Student: The target is a PH domain-containing protein from Comamonadaceae: MSHERTTPDTSQDWMDAMELLLGQLAFVLECEGRGFTVAKLRRWSQLCTERMEETGSVPPAVVLQLRRMADGVAP

The starting minibinder is: STMERAEKRFDRVLKLAEKLPSKEAKVVVKFLISLVKLVMRKVDKAEDFEDKDEILKTLDKVLKQLKKILKKVDKKVKKEEKEEKKKKN

This is the structural model for those sequences.
Amino acid sequence: MSHERTTPDTSQDWMDAMELLLGQLAFVLECEGRGFTVAKLRRWSQLCTERMEETGSVPPAVVLQLRRMADGVAP
Amino acid sequence: STMERAEKRFDRVLKLAEKLPSKEAKVVVKFLISLVKLVMRKVDKAEDFEDKDEILKTLDKVLKQLKKILKKVDKKVKKEEKEEKKKKN
Repeated sequence: MSHERTTPDTSQDWMDAMELLLGQLAFVLECEGRGFTVAKLRRWSQLCTERMEETGSVPPAVVLQLRRMADGVAP
Repeated sequence: STMERAEKRFDRVLKLAEKLPSKEAKVVVKFLISLVKLVMRKVDKAEDFEDKDEILKTLDKVLKQLKKILKKVDKKVKKEEKEEKKKKN
């Protein structure tokens, strides 16, 4: 059988990743308030994606897009 | 639907950002604009699928809203910087 990655560019994967990232952003804003920085969001997002990978709670294609968004979206 | 959930998340983030000092709020709004632009590009390049046009329309509406908010926040940041300078030597 072909060993192809799931299609990480599907619009559903990008939409799911966006929803997750917005939730992570809301959480950091609730916790940090006036101390918010993009670096703090990226750190939280990295911890969350590590947990998602460990537990298998989120499809790998979505986790890939989430990492790319968290690291790639400019301040 | 996915867009309904995303809109709720945008609203929640923006409400939290309103409570921030203007400099931090500006950072949040700029991040959101960059995120929306990225997702719009990926959706626009994707093969046709159900609700593609509706999703793009909603994301464009959000982007325009965010740009209006950014102008307001940027004006407030500049006002606060001016006041800060007056209080320093």

Tutor: All structures and outcomes here are computed, and any verdict on binding comes from a prediction, not a measurement.

Student: The first step is R12F+P21V+L38A. Binder R12 forms a salt bridge with target E30, P21 rests on target R34, and L38 grazes target W14, M69 and V73. How does it fare?

Tutor: It is predicted to weaken binding greatly. F12 lies against target A26 and E30 without pairing charges, V21 hardly reaches R34, and A38 has no steady partner. The lost salt bridge may matter, but no mutation can be blamed individually.

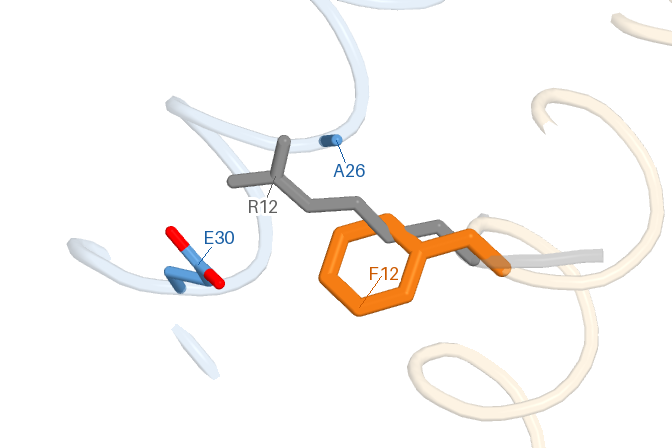
R12F beside target A26 and E30, with the old side chain gray, the new one orange and target residues blue. In every panel, a dashed line is a polar contact in that particular model; some don't hold up in repeat predictions, and the text doesn't count them.

Student: What about F10P? Binder F10 packs against target M18 and L22.

Tutor: That ranks far worse. P10 keeps only L22. Proline covers less surface and cannot donate a backbone hydrogen bond, so it probably also disturbs the binder's first helix.

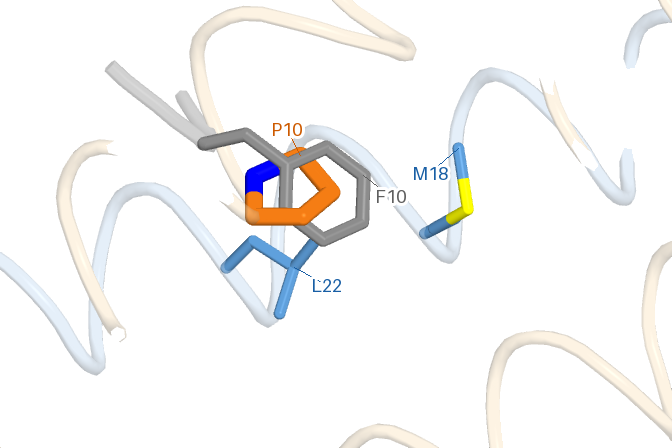
F10P with target M18 and L22.

Student: And A6I? Binder A6, on the same helix, only brushes target M18 and L22.

Tutor: The predicted effect is positive. I6 packs against target M15, M18 and E19, likely filling space that alanine leaves empty. On the binder's second helix, E24 gains a hydrogen bond to the backbone of target G35. This design becomes the parent.

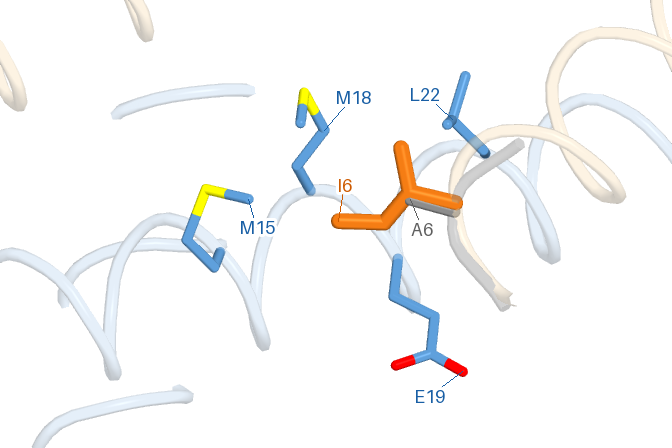
A6I with target M15, M18, E19 and L22.

Student: What does M3S do? Binder M3 leans on target M15.

Tutor: It ranks worse, so the parent stays. S3 makes no lasting contact, and binder R9 loses its hydrogen bond to the backbone of target E19. Serine seems too short and polar to cover M15.

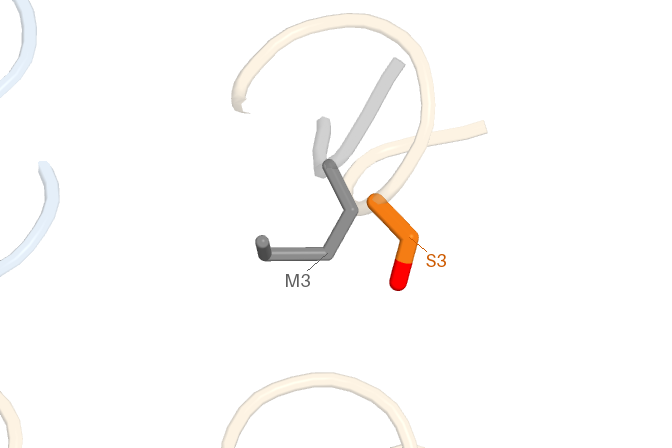
M3S, with the old binder laid onto the new pose and no target residue near enough to draw.

Student: How about F10W, at the binder position that touches target M18 and L22?

Tutor: The predicted effect is strongly negative. W10 still touches both, but binder R9 and E24 lose their hydrogen bonds to the target backbone. The larger ring may shift the pose, which suggests that this site is particular about shape.

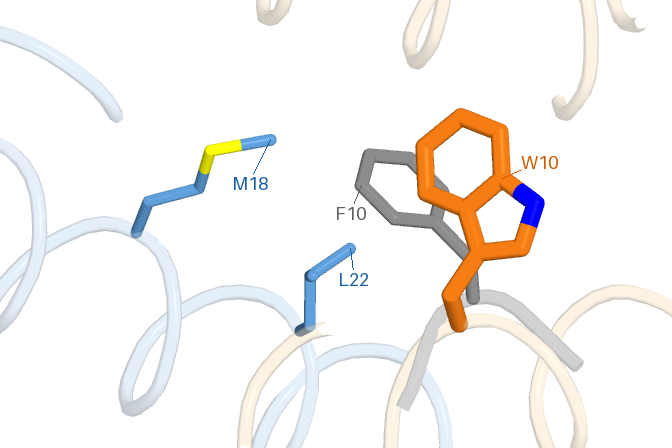
F10W with target M18 and L22.

Student: Then F49Y? Binder F49 sits in a loop and contacts target S11.

Tutor: This is predicted to weaken binding. Y49 has no steady target contact, and the bond from binder E24 to target G35 disappears. Perhaps the plain hydrophobic ring settles here more easily than one carrying a polar group.

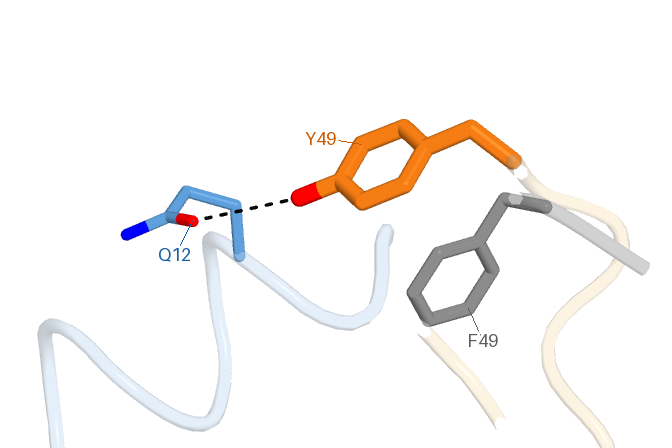
F49Y near target Q12, with the old binder laid onto the new pose.

Student: Next is R9K+F10M+E24W. Binder R9 bonds to target E19's backbone and packs on E19, L22 and G23. F10 covers target M18 and L22, while E24 bonds to target G35 and touches F36.

Tutor: The combination ranks much worse. K9 forms a salt bridge with E19 but lacks the backbone bond, M10 loses M18, and W24 only skims F36. Any of these losses could contribute.

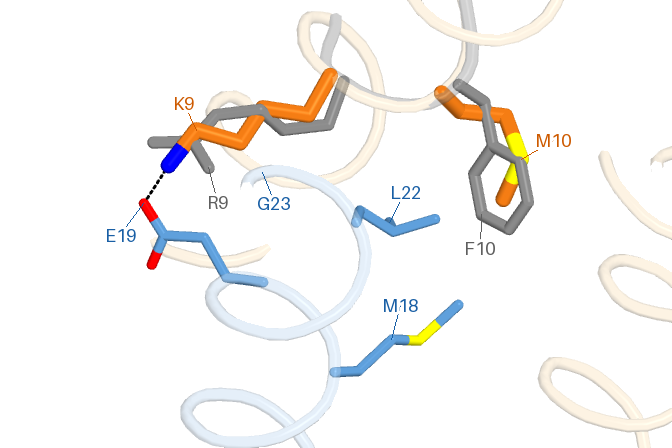
R9K and F10M with target M18, E19, L22 and G23.

Student: What happens with L35E? Binder L35, on the second helix, nestles among target M18, L21, L22, M69 and V73.

Tutor: It ranks worse. E35 retains only L21 and M69. Placing a carboxylate among hydrophobic side chains costs it the company of water, which probably explains the drop.

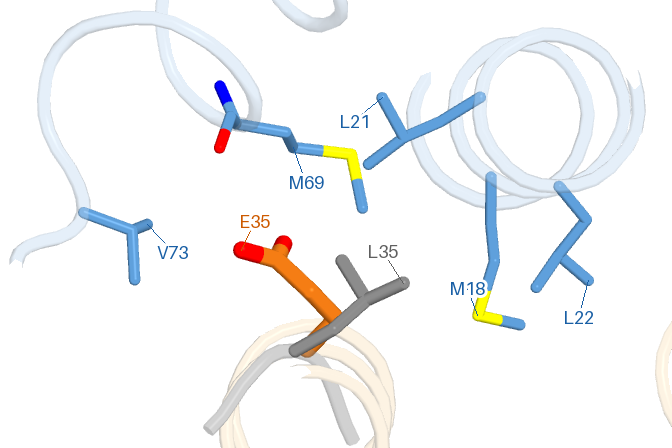
L35E with target M18, L21, L22, M69 and V73.

Student: And T2N+V13L+K42M? Binder T2 grazes target Q12 and M15, V13 packs on target L25 and A26, and K42 lies against target W14.

Tutor: The predicted effect is negative. N2 has no stable contact, L13 adds target L22, and M42 adds target Q65. Binder R9 again loses its backbone bond, so the extra packing may come at the expense of the overall fit.

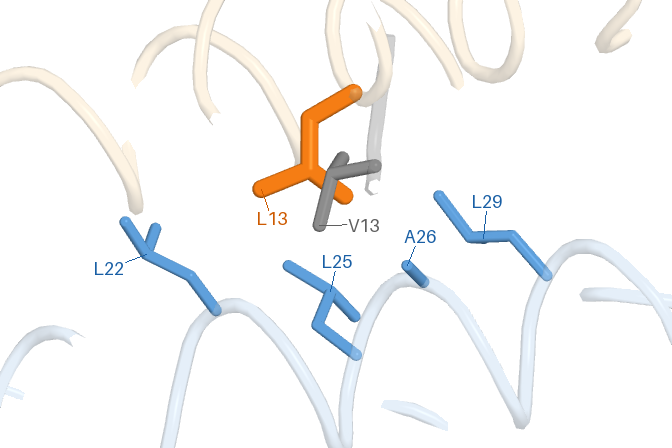
V13L with target L22, L25, A26 and L29.

Student: What about S34I? Binder S34 hydrogen-bonds to the backbone of target A74.

Tutor: That is predicted to weaken binding. I34 packs against target V73 but has no hydroxyl to make the bond. A small polar side chain appears to suit this target loop better.

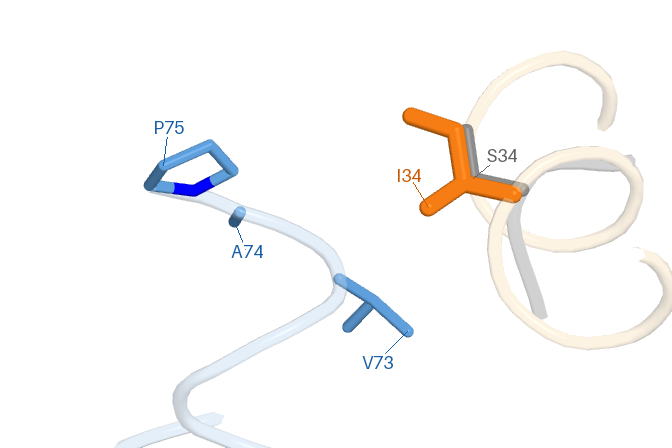
S34I with target V73, A74 and P75.

Student: Now L20Y+K42L+L59R. Binder L20 touches target G33, K42 rests on target W14, and L59 just reaches target M18.

Tutor: This step ranks far below the parent. Y20 bonds to the backbone of target L29 and G33, L42 stays on W14, and R59 has no steady partner. Binder S34 loses its bond to target A74, but the contacts do not reveal which mutation is responsible.

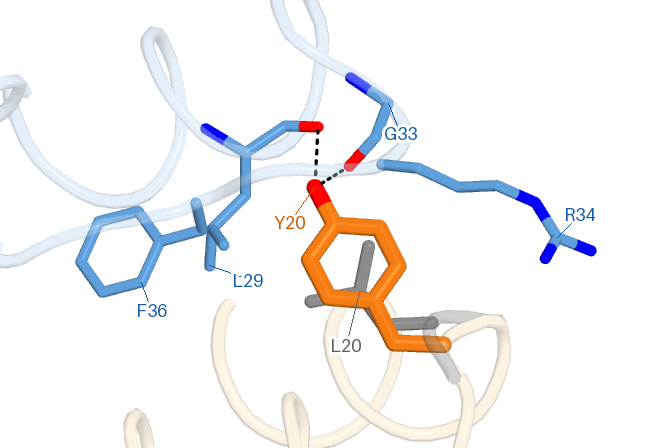
L20Y with target L29, G33, R34 and F36.

Student: How does M3H+R5L+K42F do? Binder M3 covers target M15, R5 forms a salt bridge with target E19, and K42 touches target W14.

Tutor: The predicted effect is large and negative. H3 comes away from M15, L5 touches E19 without a salt bridge, and F42 keeps W14. Losing both hydrophobic cover and a charge pair is a plausible cause, though none of these mutations is isolated.

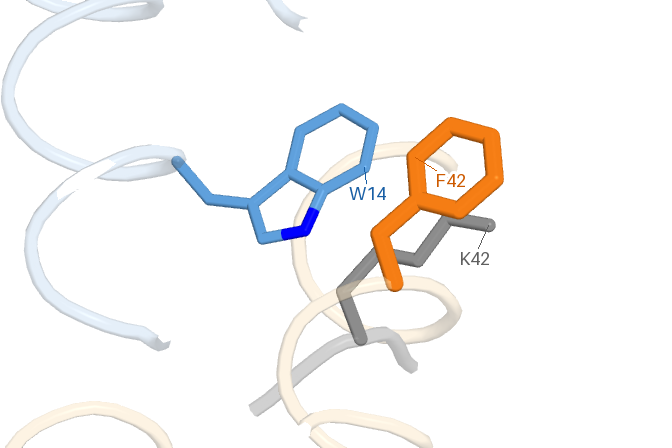
K42F with target W14.

Student: What about K42Y alone, replacing the binder lysine that lies on target W14?

Tutor: It is predicted to weaken binding sharply. Y42 touches target W14 and Q65, while binder L20 and E24 lose their hold on target G33 and G35. Lysine's flexible, charged chain may fit beside tryptophan in a way the replacements do not.

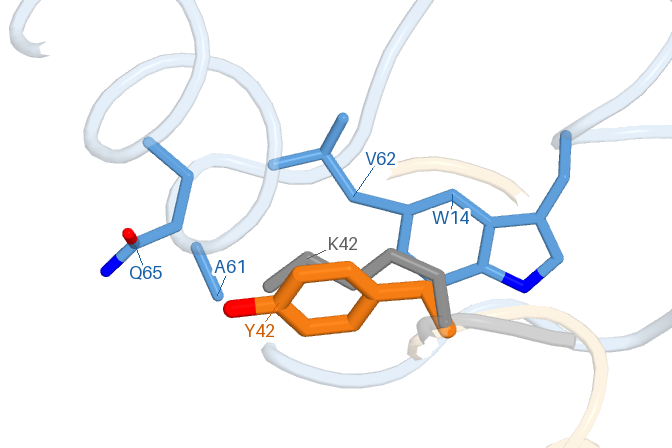
K42Y with target W14, A61, V62 and Q65, the old binder laid onto the new pose.

Student: And F49H, where the binder's loop meets target S11?

Tutor: It ranks worse. Like tyrosine, histidine makes no steady contact here. Both rings are more polar than phenylalanine, which supports the idea that this position prefers a nonpolar one.

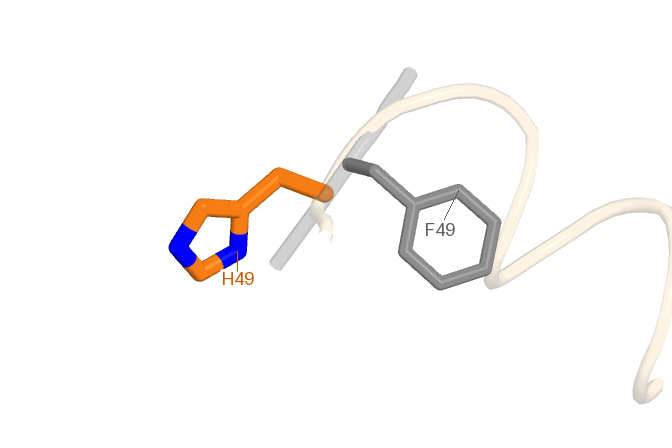
F49H, with the old binder laid onto the new pose and no target residue within drawing range.

Student: What of R5Q+R9E+F10W? Binder R5 pairs with target E19, R9 bonds to E19's backbone, and F10 packs on target M18 and L22.

Tutor: The predicted effect is heavily negative. Q5 touches E19 without the salt bridge, E9 loses E19, and W10 keeps only L22. E9 may be repelled by the acidic E19, but F10W alone already ranks far worse, so the charge changes cannot be judged separately.

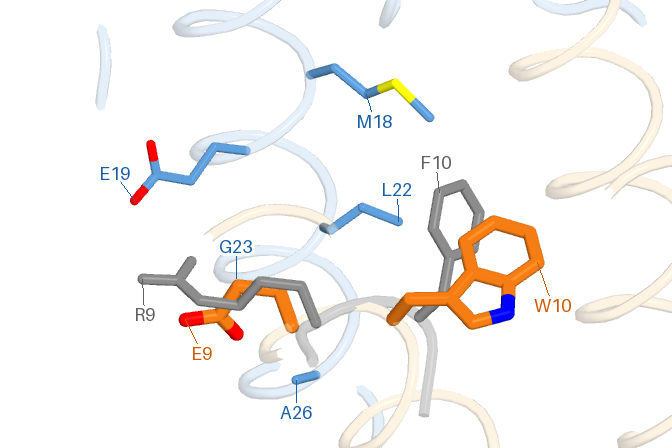
R9E and F10W with target M18, E19, L22, G23 and A26.

Student: Then R12Y+K42H+I55V? Binder R12 pairs with target E30, K42 contacts target W14, and I55, on the third helix, touches target M15.

Tutor: Together they are predicted to weaken binding. Y12 hydrogen-bonds to E30 and packs on target A26, while H42 and V55 keep their partners. A neutral bond may not replace the salt bridge, and binder R9's backbone bond also goes, so the cause is uncertain.

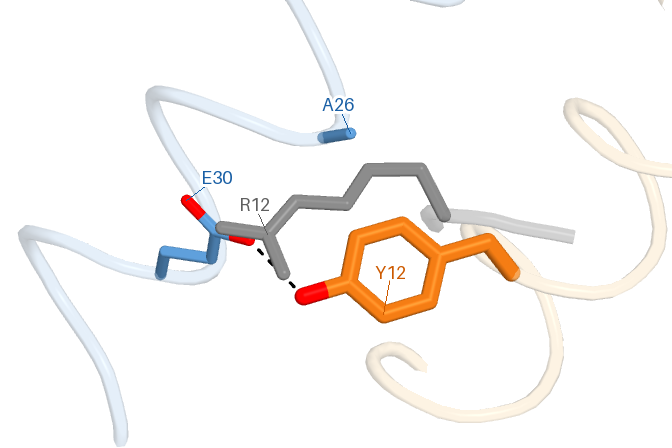
R12Y with target A26 and E30.

Student: And E18D+K26Q+V43I? Binder E18 and K26 have no steady target contact, and V43 lightly touches target S11, W14 and M15.

Tutor: This is predicted to strengthen binding, and it becomes the parent. D18 and Q26 still have no steady partners, while I43 packs against target M15. Its extra carbon plausibly closes a gap, although the other mutations could contribute indirectly.

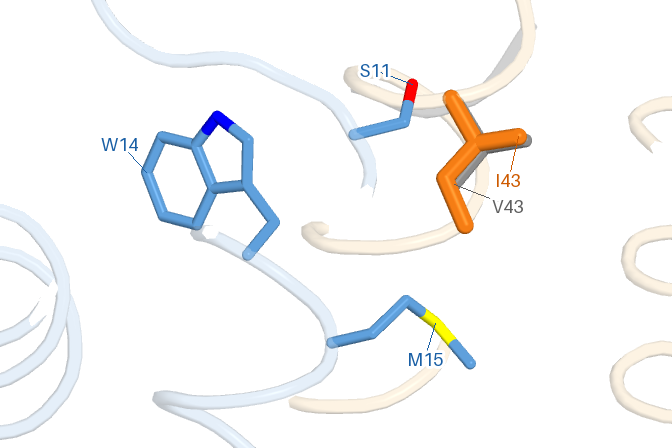
V43I with target S11, W14 and M15.

Student: Which design is best overall?

Tutor: The one carrying A6I+E18D+K26Q+V43I. It ranks far better than the start, and its interface is predicted with confidence. Its sequence is: STMERIEKRFDRVLKLADKLPSKEAQVVVKFLISLVKLVMRKIDKAEDFEDKDEILKTLDKVLKQLKKILKKVDKKVKKEEKEEKKKKN

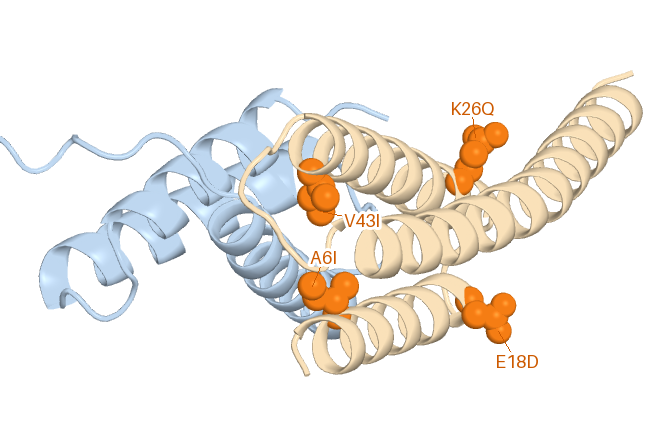
The final complex, with the target pale blue, the binder pale orange and the side chains that differ from the start as orange spheres.

Student: So what does this target want from a binder?

Tutor: The predictions favor well-fitted hydrophobic side chains along the target's helical surface. Binder M3, I6, I43 and I55 gather around target M15, while F10 and L35 cover target M18 and L22. Binder F31 packs among target L21, L25, V38, L41 and V73. Both improving steps put isoleucine in place of a smaller residue that only grazes the target.

Around that core, they favor keeping polar partners: binder R5 and R12 for the charges of target E19 and E30, and binder R9, E24 and S34 for the backbone of target E19, G35 and A74. Lysine is preferred at binder position 42, beside target W14, and phenylalanine at 49, beside target S11.

They disfavor proline or tryptophan at binder position 10, a negative charge at 35, a short polar residue at 3, isoleucine at 34, tyrosine at 42 and polar rings at 49. Extra bulk appears useful where it fills a gap and leaves the surrounding hydrogen bonds intact.